The target is the flagellar protein FliJ from an unclassified Candidatus Epulonipiscium, possibly one domain of it: MIKFKLQSILSLRENIEKVKQRDLADAFNYEDQCKARKNDIILQQDILSKTMTEKISGNVQASQIKHYNDYSKLLEMQLEEAERALEKAHEEVLAKQQSLVEAMKDRKIFESLKETHIQEQLTLEKHAEQVLLDEVVSFKYSTEGEEE

The starting design is a 93-residue minibinder: MEKLRELLEGLERLLEETTDPRQRRILQIMILIVRSVILGFRINPDIENKEEVVEEMREAIEEIIRAFLEKSGGSPESQEFAREIREMLREHQ

Backbone model:
Amino acid sequence: MIKFKLQSILSLRENIEKVKQRDLADAFNYEDQCKARKNDIILQQDILSKTMTEKISGNVQASQIKHYNDYSKLLEMQLEEAERALEKAHEEVLAKQQSLVEAMKDRKIFESLKETHIQEQLTLEKHAEQVLLDEVVSFKYSTEGEEE
Amino acid sequence: MEKLRELLEGLERLLEETTDPRQRRILQIMILIVRSVILGFRINPDIENKEEVVEEMREAIEEIIRAFLEKSGGSPESQEFAREIREMLREHQ
């Protein structure tokens, strides 16, 4: 079988996919850092609550109650910020996942072109002519790609 | 890089004007090829043999045109479609 000359372009697609994989890994790592920060703030809130309960049962000055209230409000604000940061980090993970999926689909198109004559690729268009599937770029790969 | 973008824009304009499903699929594949080269060069600006990659891109587009013409039986509409794309390849190298 005479190969279609796409080796340099396929190599570029493989590098693009590797970059998307690294971007996703970085997004996961950042999301984990955001989760750890949120959990640390929750732990600090728990410690403060227990400390305040112990102090109330003993001699407590009004200024100490005010300090506890001020610190509790600060932790609550930090938790809200951490929750927003985690939400944004998760959205970035989802975006990077979608970007990787698209890069994988594009690479599979070139893999199929390398393995398959253009003639077979052109005939696959009729099979994909379901009304709502205008954007389906499919050829000989269809059964293999659909299950993954 | 500017020449590759001009080629991409030309293919995208032709896609907007094209209604035949087979011609549209061919254009989408060619657009994907050109976008892959552009993105690949952005990711790795120090890539060796950029001219060789661009030449392989042009050869790949030409092979797609040849396969399309063979399948279509060489109709006048198919020949004009191929001619337009070949002209873009010459103008944007």

The binder meets the target with its second and third helices. Helix 2 lies across a largely hydrophobic surface formed by target I9, I16, V19, I109 and F110, with the charged R13, K20 and D106 nearby, and also reaches target L122 and E125. Helix 3 touches target L6, S8, I118 and Q119. All structures and binding effects described here come from computation, and none has been measured. Each mutant is compared with its parent, the best design up to that point.

## Mutant 1: R22T

Binder R22, on helix 2, sits close to target K126, bringing like charges together. Binding-wise, the R22T mutant is predicted to be essentially unchanged. Threonine removes the charge and only grazes target E125, which suggests that the repulsion costs little. The starting design remains the parent.

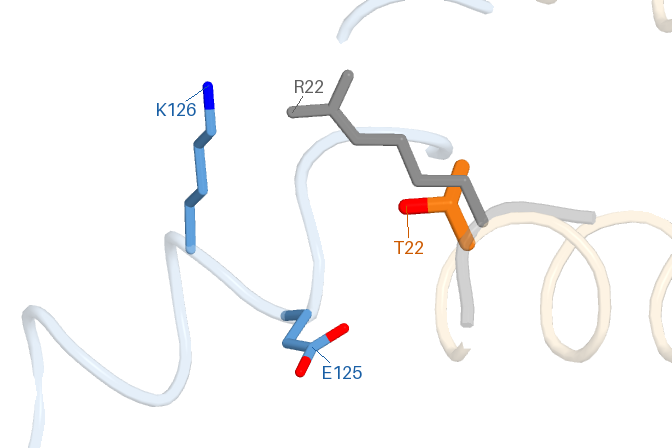
R22T beside target E125 and K126, with the old side chain in gray, the new one in orange and target residues in blue. Here and below, any dashes link polar atoms that lie close in one sampled model; some don't hold up in repeat predictions, and the text doesn't count them.

## Mutant 2: A67L

Binder A67, on helix 3, rests against target I118. With leucine there, modelled engagement of the target stays about the same. L67 finds no lasting contact, the binder shifts, and its R25, I26 and I64 leave target E125, L122 and I118. That patch seems to contribute little, given how cheaply it is lost. The mutation is not kept.

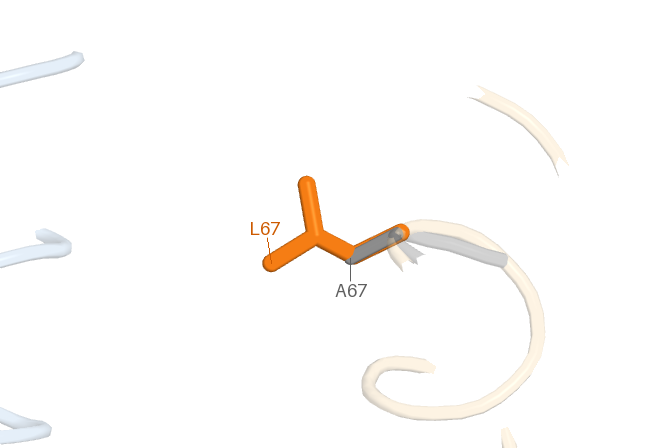
A67L, with the old binder superimposed on the new pose and no target residue near enough to draw.

## Mutant 3: V37A+K50F+A67V

In the binder, V37 packs against target I9, A67 against I118, and K50 has no regular partner. This mutant is expected to bind less tightly than the parent. A37 only brushes target L12, while F50 and V67 make no steady contact. The binder shifts, bringing its I29 onto target L113 but losing contacts with E125, I118 and Q119. Shrinking V37 may loosen the hydrophobic packing, though the effects cannot be separated. The parent stays.

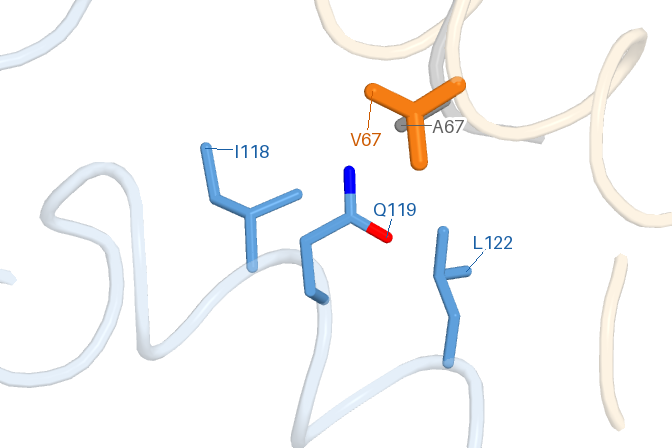
A67V, shown with target I118, Q119 and L122.

## Mutant 4: L39E

Binder L39, on helix 2, lies against target I16. Bearing L39E, the binder is predicted to hold the target more strongly. E39 still packs on I16 and adds a salt bridge to target K20, although binder R25 loses touch with E125. Glutamate probably suits this border between hydrophobic and charged surface because its methylene groups cover the isoleucine while its carboxylate reaches the lysine. This mutant becomes the parent.

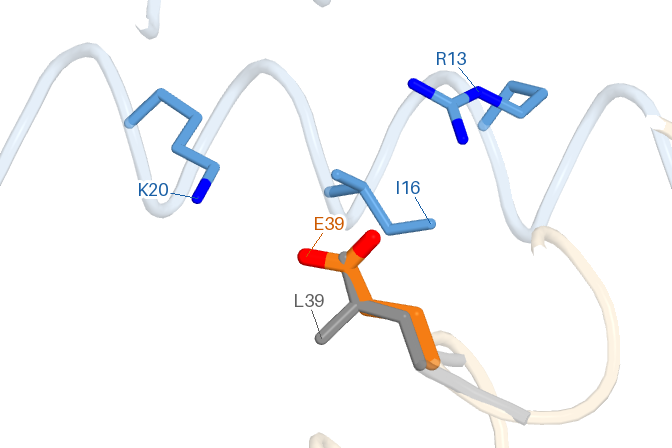
L39E among target R13, I16 and K20.

## Mutant 5: G40R

Binder G40, on helix 2, makes only glancing contact with target L12 and I16. Predicted affinity for G40R falls far below the parent's. No reliable pose emerges, so there are no new contacts to read. A plausible explanation is that the helices approach too closely here to admit a long, charged side chain. G40 is retained.

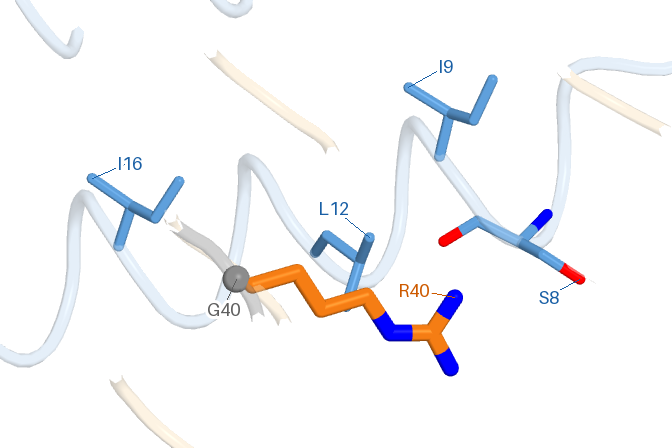
G40R overlaid on the parent's pose, with target S8, I9, L12 and I16.

## Mutant 6: L32R

Binder L32, on helix 2, nestles against target D106, I109 and F110. Under L32R, computed binding is worse. Arginine forms a salt bridge with D106 and still touches I109, but gives up F110. The ion pair apparently cannot repay the lost hydrophobic packing on the aromatic ring. The parent keeps its leucine.

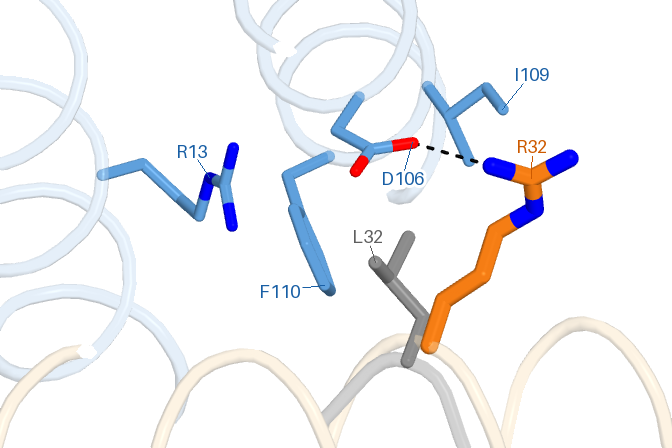
L32R with target R13, D106, I109 and F110.

## Mutant 7: M57I

Binder M57, on helix 3, just reaches target I9. In terms of predicted binding, M57I is impaired. Isoleucine has no steady target contact, and the pose moves: binder I33, V37 and E59 gain packing on target I9, L12 and K5, while binder E56 loses its hydrogen bond to the backbone of S8. The branched side chain may alter how the binder's helices fit together, but the contacts alone do not explain the decline. The mutation is dropped.

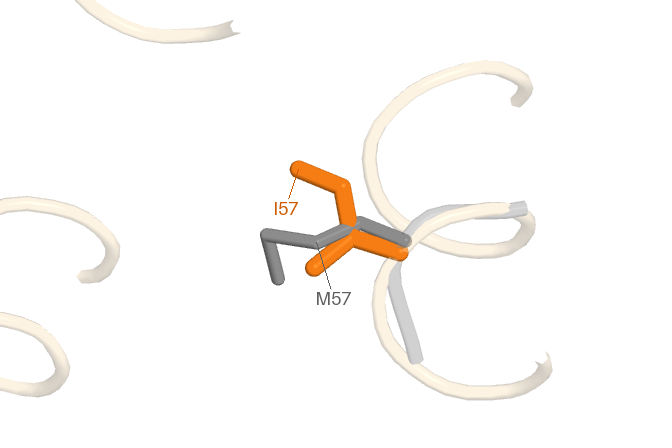
M57I, with the old binder placed on the new pose and no target residue within drawing range.

## Mutant 8: S36T+D46G+I47M

Binder S36, on helix 2, hydrogen-bonds to target R13 and packs against R13 and F110. In the following loop, D46 has no regular partner and I47 skims target L12. Modelled engagement of the target persists at about the parent's level. T36 preserves the hydrogen bond and packs on I9, L12 and R13, while G46 and M47 remain as peripheral as their predecessors. The conserved hydroxyl may explain the tolerance. None of these mutations is carried forward.

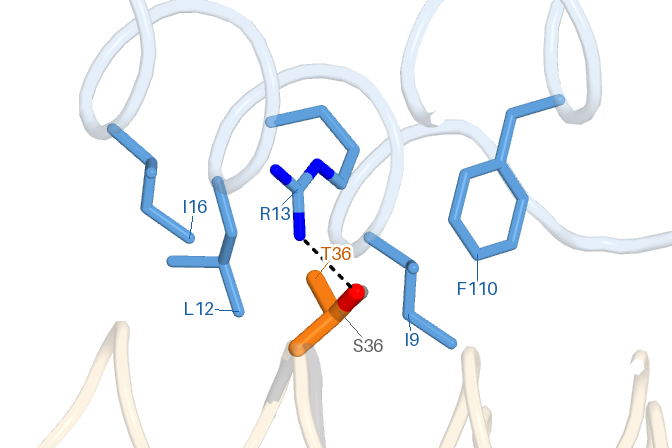
S36T surrounded by target I9, L12, R13, I16 and F110.

## Mutant 9: I29L

Binder I29, on helix 2, lightly touches target L113, I118, Q121 and L122. The I29L mutant is expected to bind more tightly than the parent. Leucine settles against F110 and L113, and the pose adjusts so that binder I33 gains target L6 and I9, and binder E39 gains a salt bridge to R13. Binder S36 loses F110, and E56 loses its bond to the S8 backbone.

Moving the side chain's branch one carbon outward seems to turn scattered, weak contacts into a snug fit, and leucine is also generally more comfortable in a helix. This mutant, carrying I29L+L39E, is the new parent.

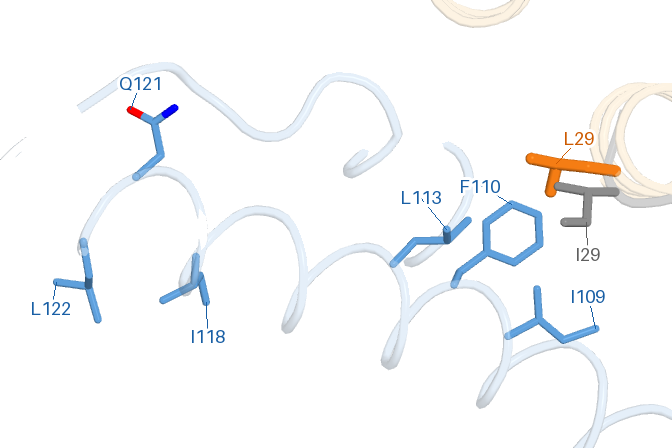
I29L with target I109, F110, L113, I118, Q121 and L122.

## Mutant 10: S36T

In this parent, binder S36 both hydrogen-bonds to target R13 and packs against it. With S36T alone, the binder is predicted to bind with much the same strength. Threonine again keeps the hydrogen bond and adds packing on I9 and L12. There appears to be room for its methyl group, but no clear reward for it, so serine stays.

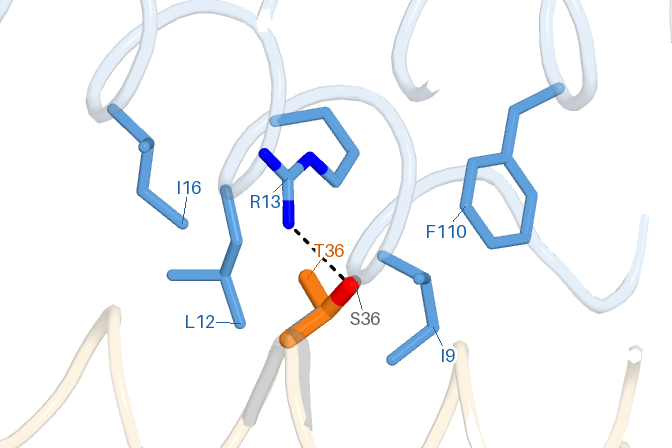
S36T alongside target I9, L12, R13, I16 and F110.

## Mutant 11: L32Y+I33M+E63R

Binder L32 packs on target D106, I109 and F110, and its neighbor I33 on L6, I9 and F110. On helix 3, E63 grazes target K5. Computed affinity is greatly diminished relative to the parent, and the complex cannot be modelled with confidence. Reshaping adjacent hydrophobic residues could spoil the fit around F110, and R63 could be repelled by K5, but this mutant cannot apportion the blame. It is set aside.

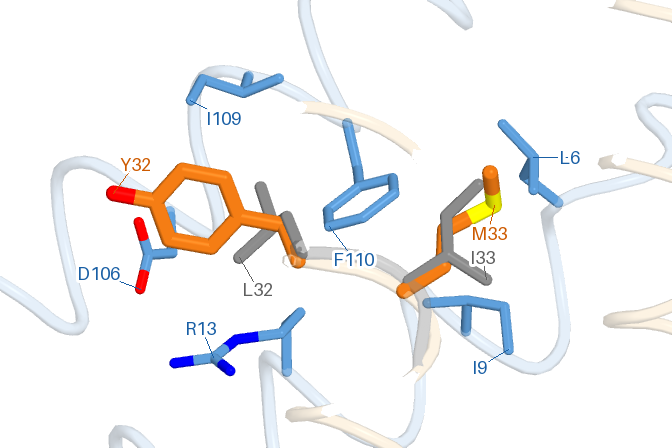
L32Y+I33M superimposed on the parent's pose, with target L6, I9, R13, D106, I109 and F110.

## Mutant 12: L32E

This mutation puts an acid in place of binder L32, which lies on target D106, I109 and F110. Under L32E, predicted binding is far worse. The pose shifts, and E32 sits near the like-charged D106, forming a salt bridge with target K140 and a hydrogen bond with Y141 instead of packing on I109 and F110. As with arginine, lost hydrophobic packing is the likely cost, here compounded by repulsion. The parent is unchanged.

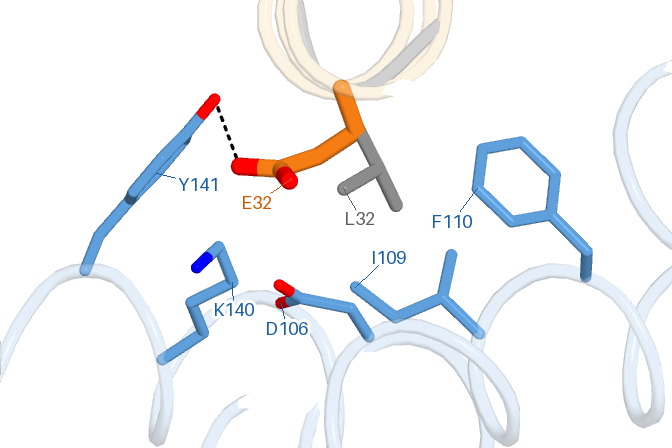
L32E, with the old binder laid over the new pose, and target D106, I109, F110, K140 and Y141.

## Mutant 13: R22A+G40S+E63H

By now binder R22 has no regular target contact, while G40 skims target L12 and I16, and E63 skims K5. Binding-wise, this mutant is predicted to be improved. A22 remains out of contact, S40 touches as lightly as glycine did, and H63 packs against K5. Elsewhere, binder I33 leaves L6, S36 loses its packing on R13, and E56 loses its hydrogen bond to S8.

The histidine contact may help, as may replacing a flexible glycine within a helix with a residue still small enough to fit. No mutation can be credited individually, and all three pass into the new parent.

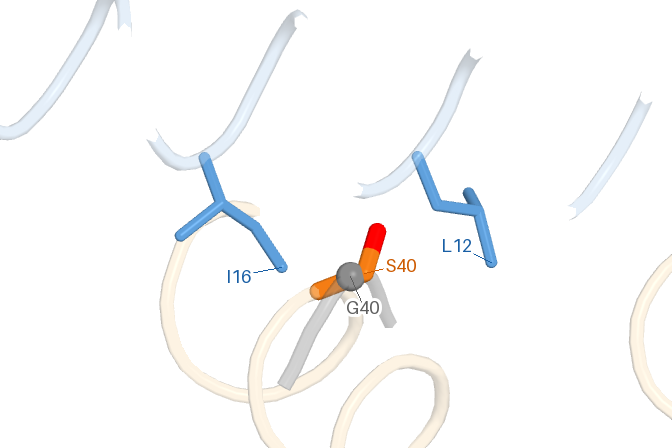
G40S next to target L12 and I16.

## Mutant 14: L29F+L32F+V37A

Binder L29 packs on target F110 and L113, L32 on D106, I109 and F110, and V37 lightly touches L12. Modelled engagement of the target wanes sharply, and no dependable pose is found. The phenylalanines may overcrowd the surface around F110, though V37A, also present in the weakened mutant 3, could contribute. The parent stands.

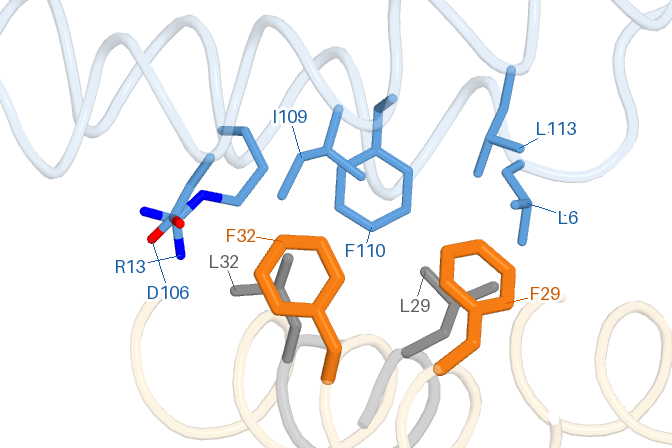
L29F+L32F with target L6, R13, D106, I109, F110 and L113.

## Mutant 15: L32Y

Tyrosine alone now replaces binder L32, the residue set against target D106, I109 and F110. The mutant is expected to bind far less tightly than the parent. The binder adopts a different pose, where Y32 hydrogen-bonds to D106 and packs on D106 and I109, but not F110. The rigid ring probably cannot fit where leucine does, which could also account for much of the loss in mutant 11. It is not kept.

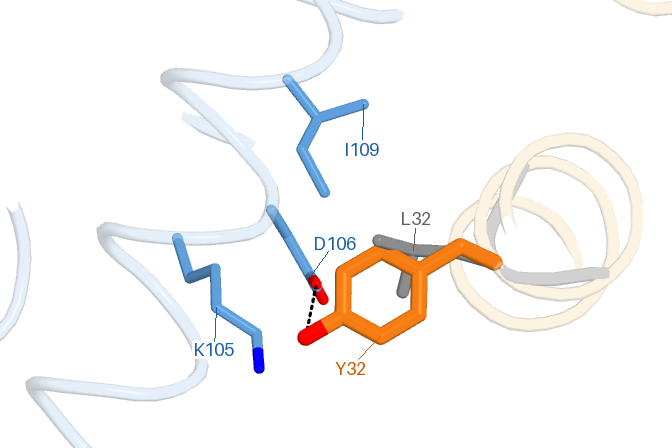
L32Y, with the old binder overlaid on the new pose, and target K105, D106 and I109.

## What the target asks of a binder

The best design is mutant 13, which carries R22A+I29L+L39E+G40S+E63H and is predicted, with a confidently modelled interface, to bind far better than the starting design: MEKLRELLEGLERLLEETTDPAQRRILQLMILIVRSVIESFRINPDIENKEEVVEEMREAIEHIIRAFLEKSGGSPESQEFAREIREMLREHQ

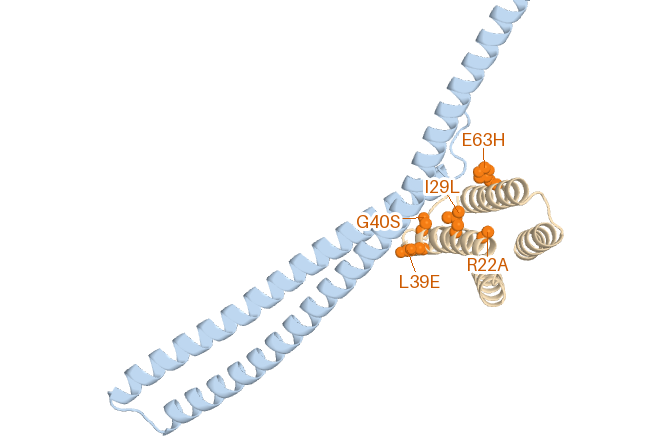
The final complex, with the target in pale blue, the binder in pale orange and the side chains that differ from the start as orange spheres.

The predictions favor an interface carried by binder helix 2, with aliphatic side chains around target F110. Binder L29 covers F110 and L113, L32 covers D106, I109 and F110, and I33 covers I9 and F110. Farther along, they favor a small hydroxyl-bearing residue at binder position 36 for target R13, glutamate at 39 to pair with R13 and K20 while covering I16, and a small residue at 40. Binder I43 extends the hydrophobic contact to I16 and V19, while E56 and H63 on helix 3 rest on target S8 and K5. Contacts with the target's I118 to K126 stretch appear dispensable.

The predictions argue against a charge or an aromatic ring at binder position 32, arginine at 40 and isoleucine at 57. Here, a new salt bridge is favored when it adds to existing hydrophobic packing, as at 39, and disfavored when it displaces that packing, as at 32.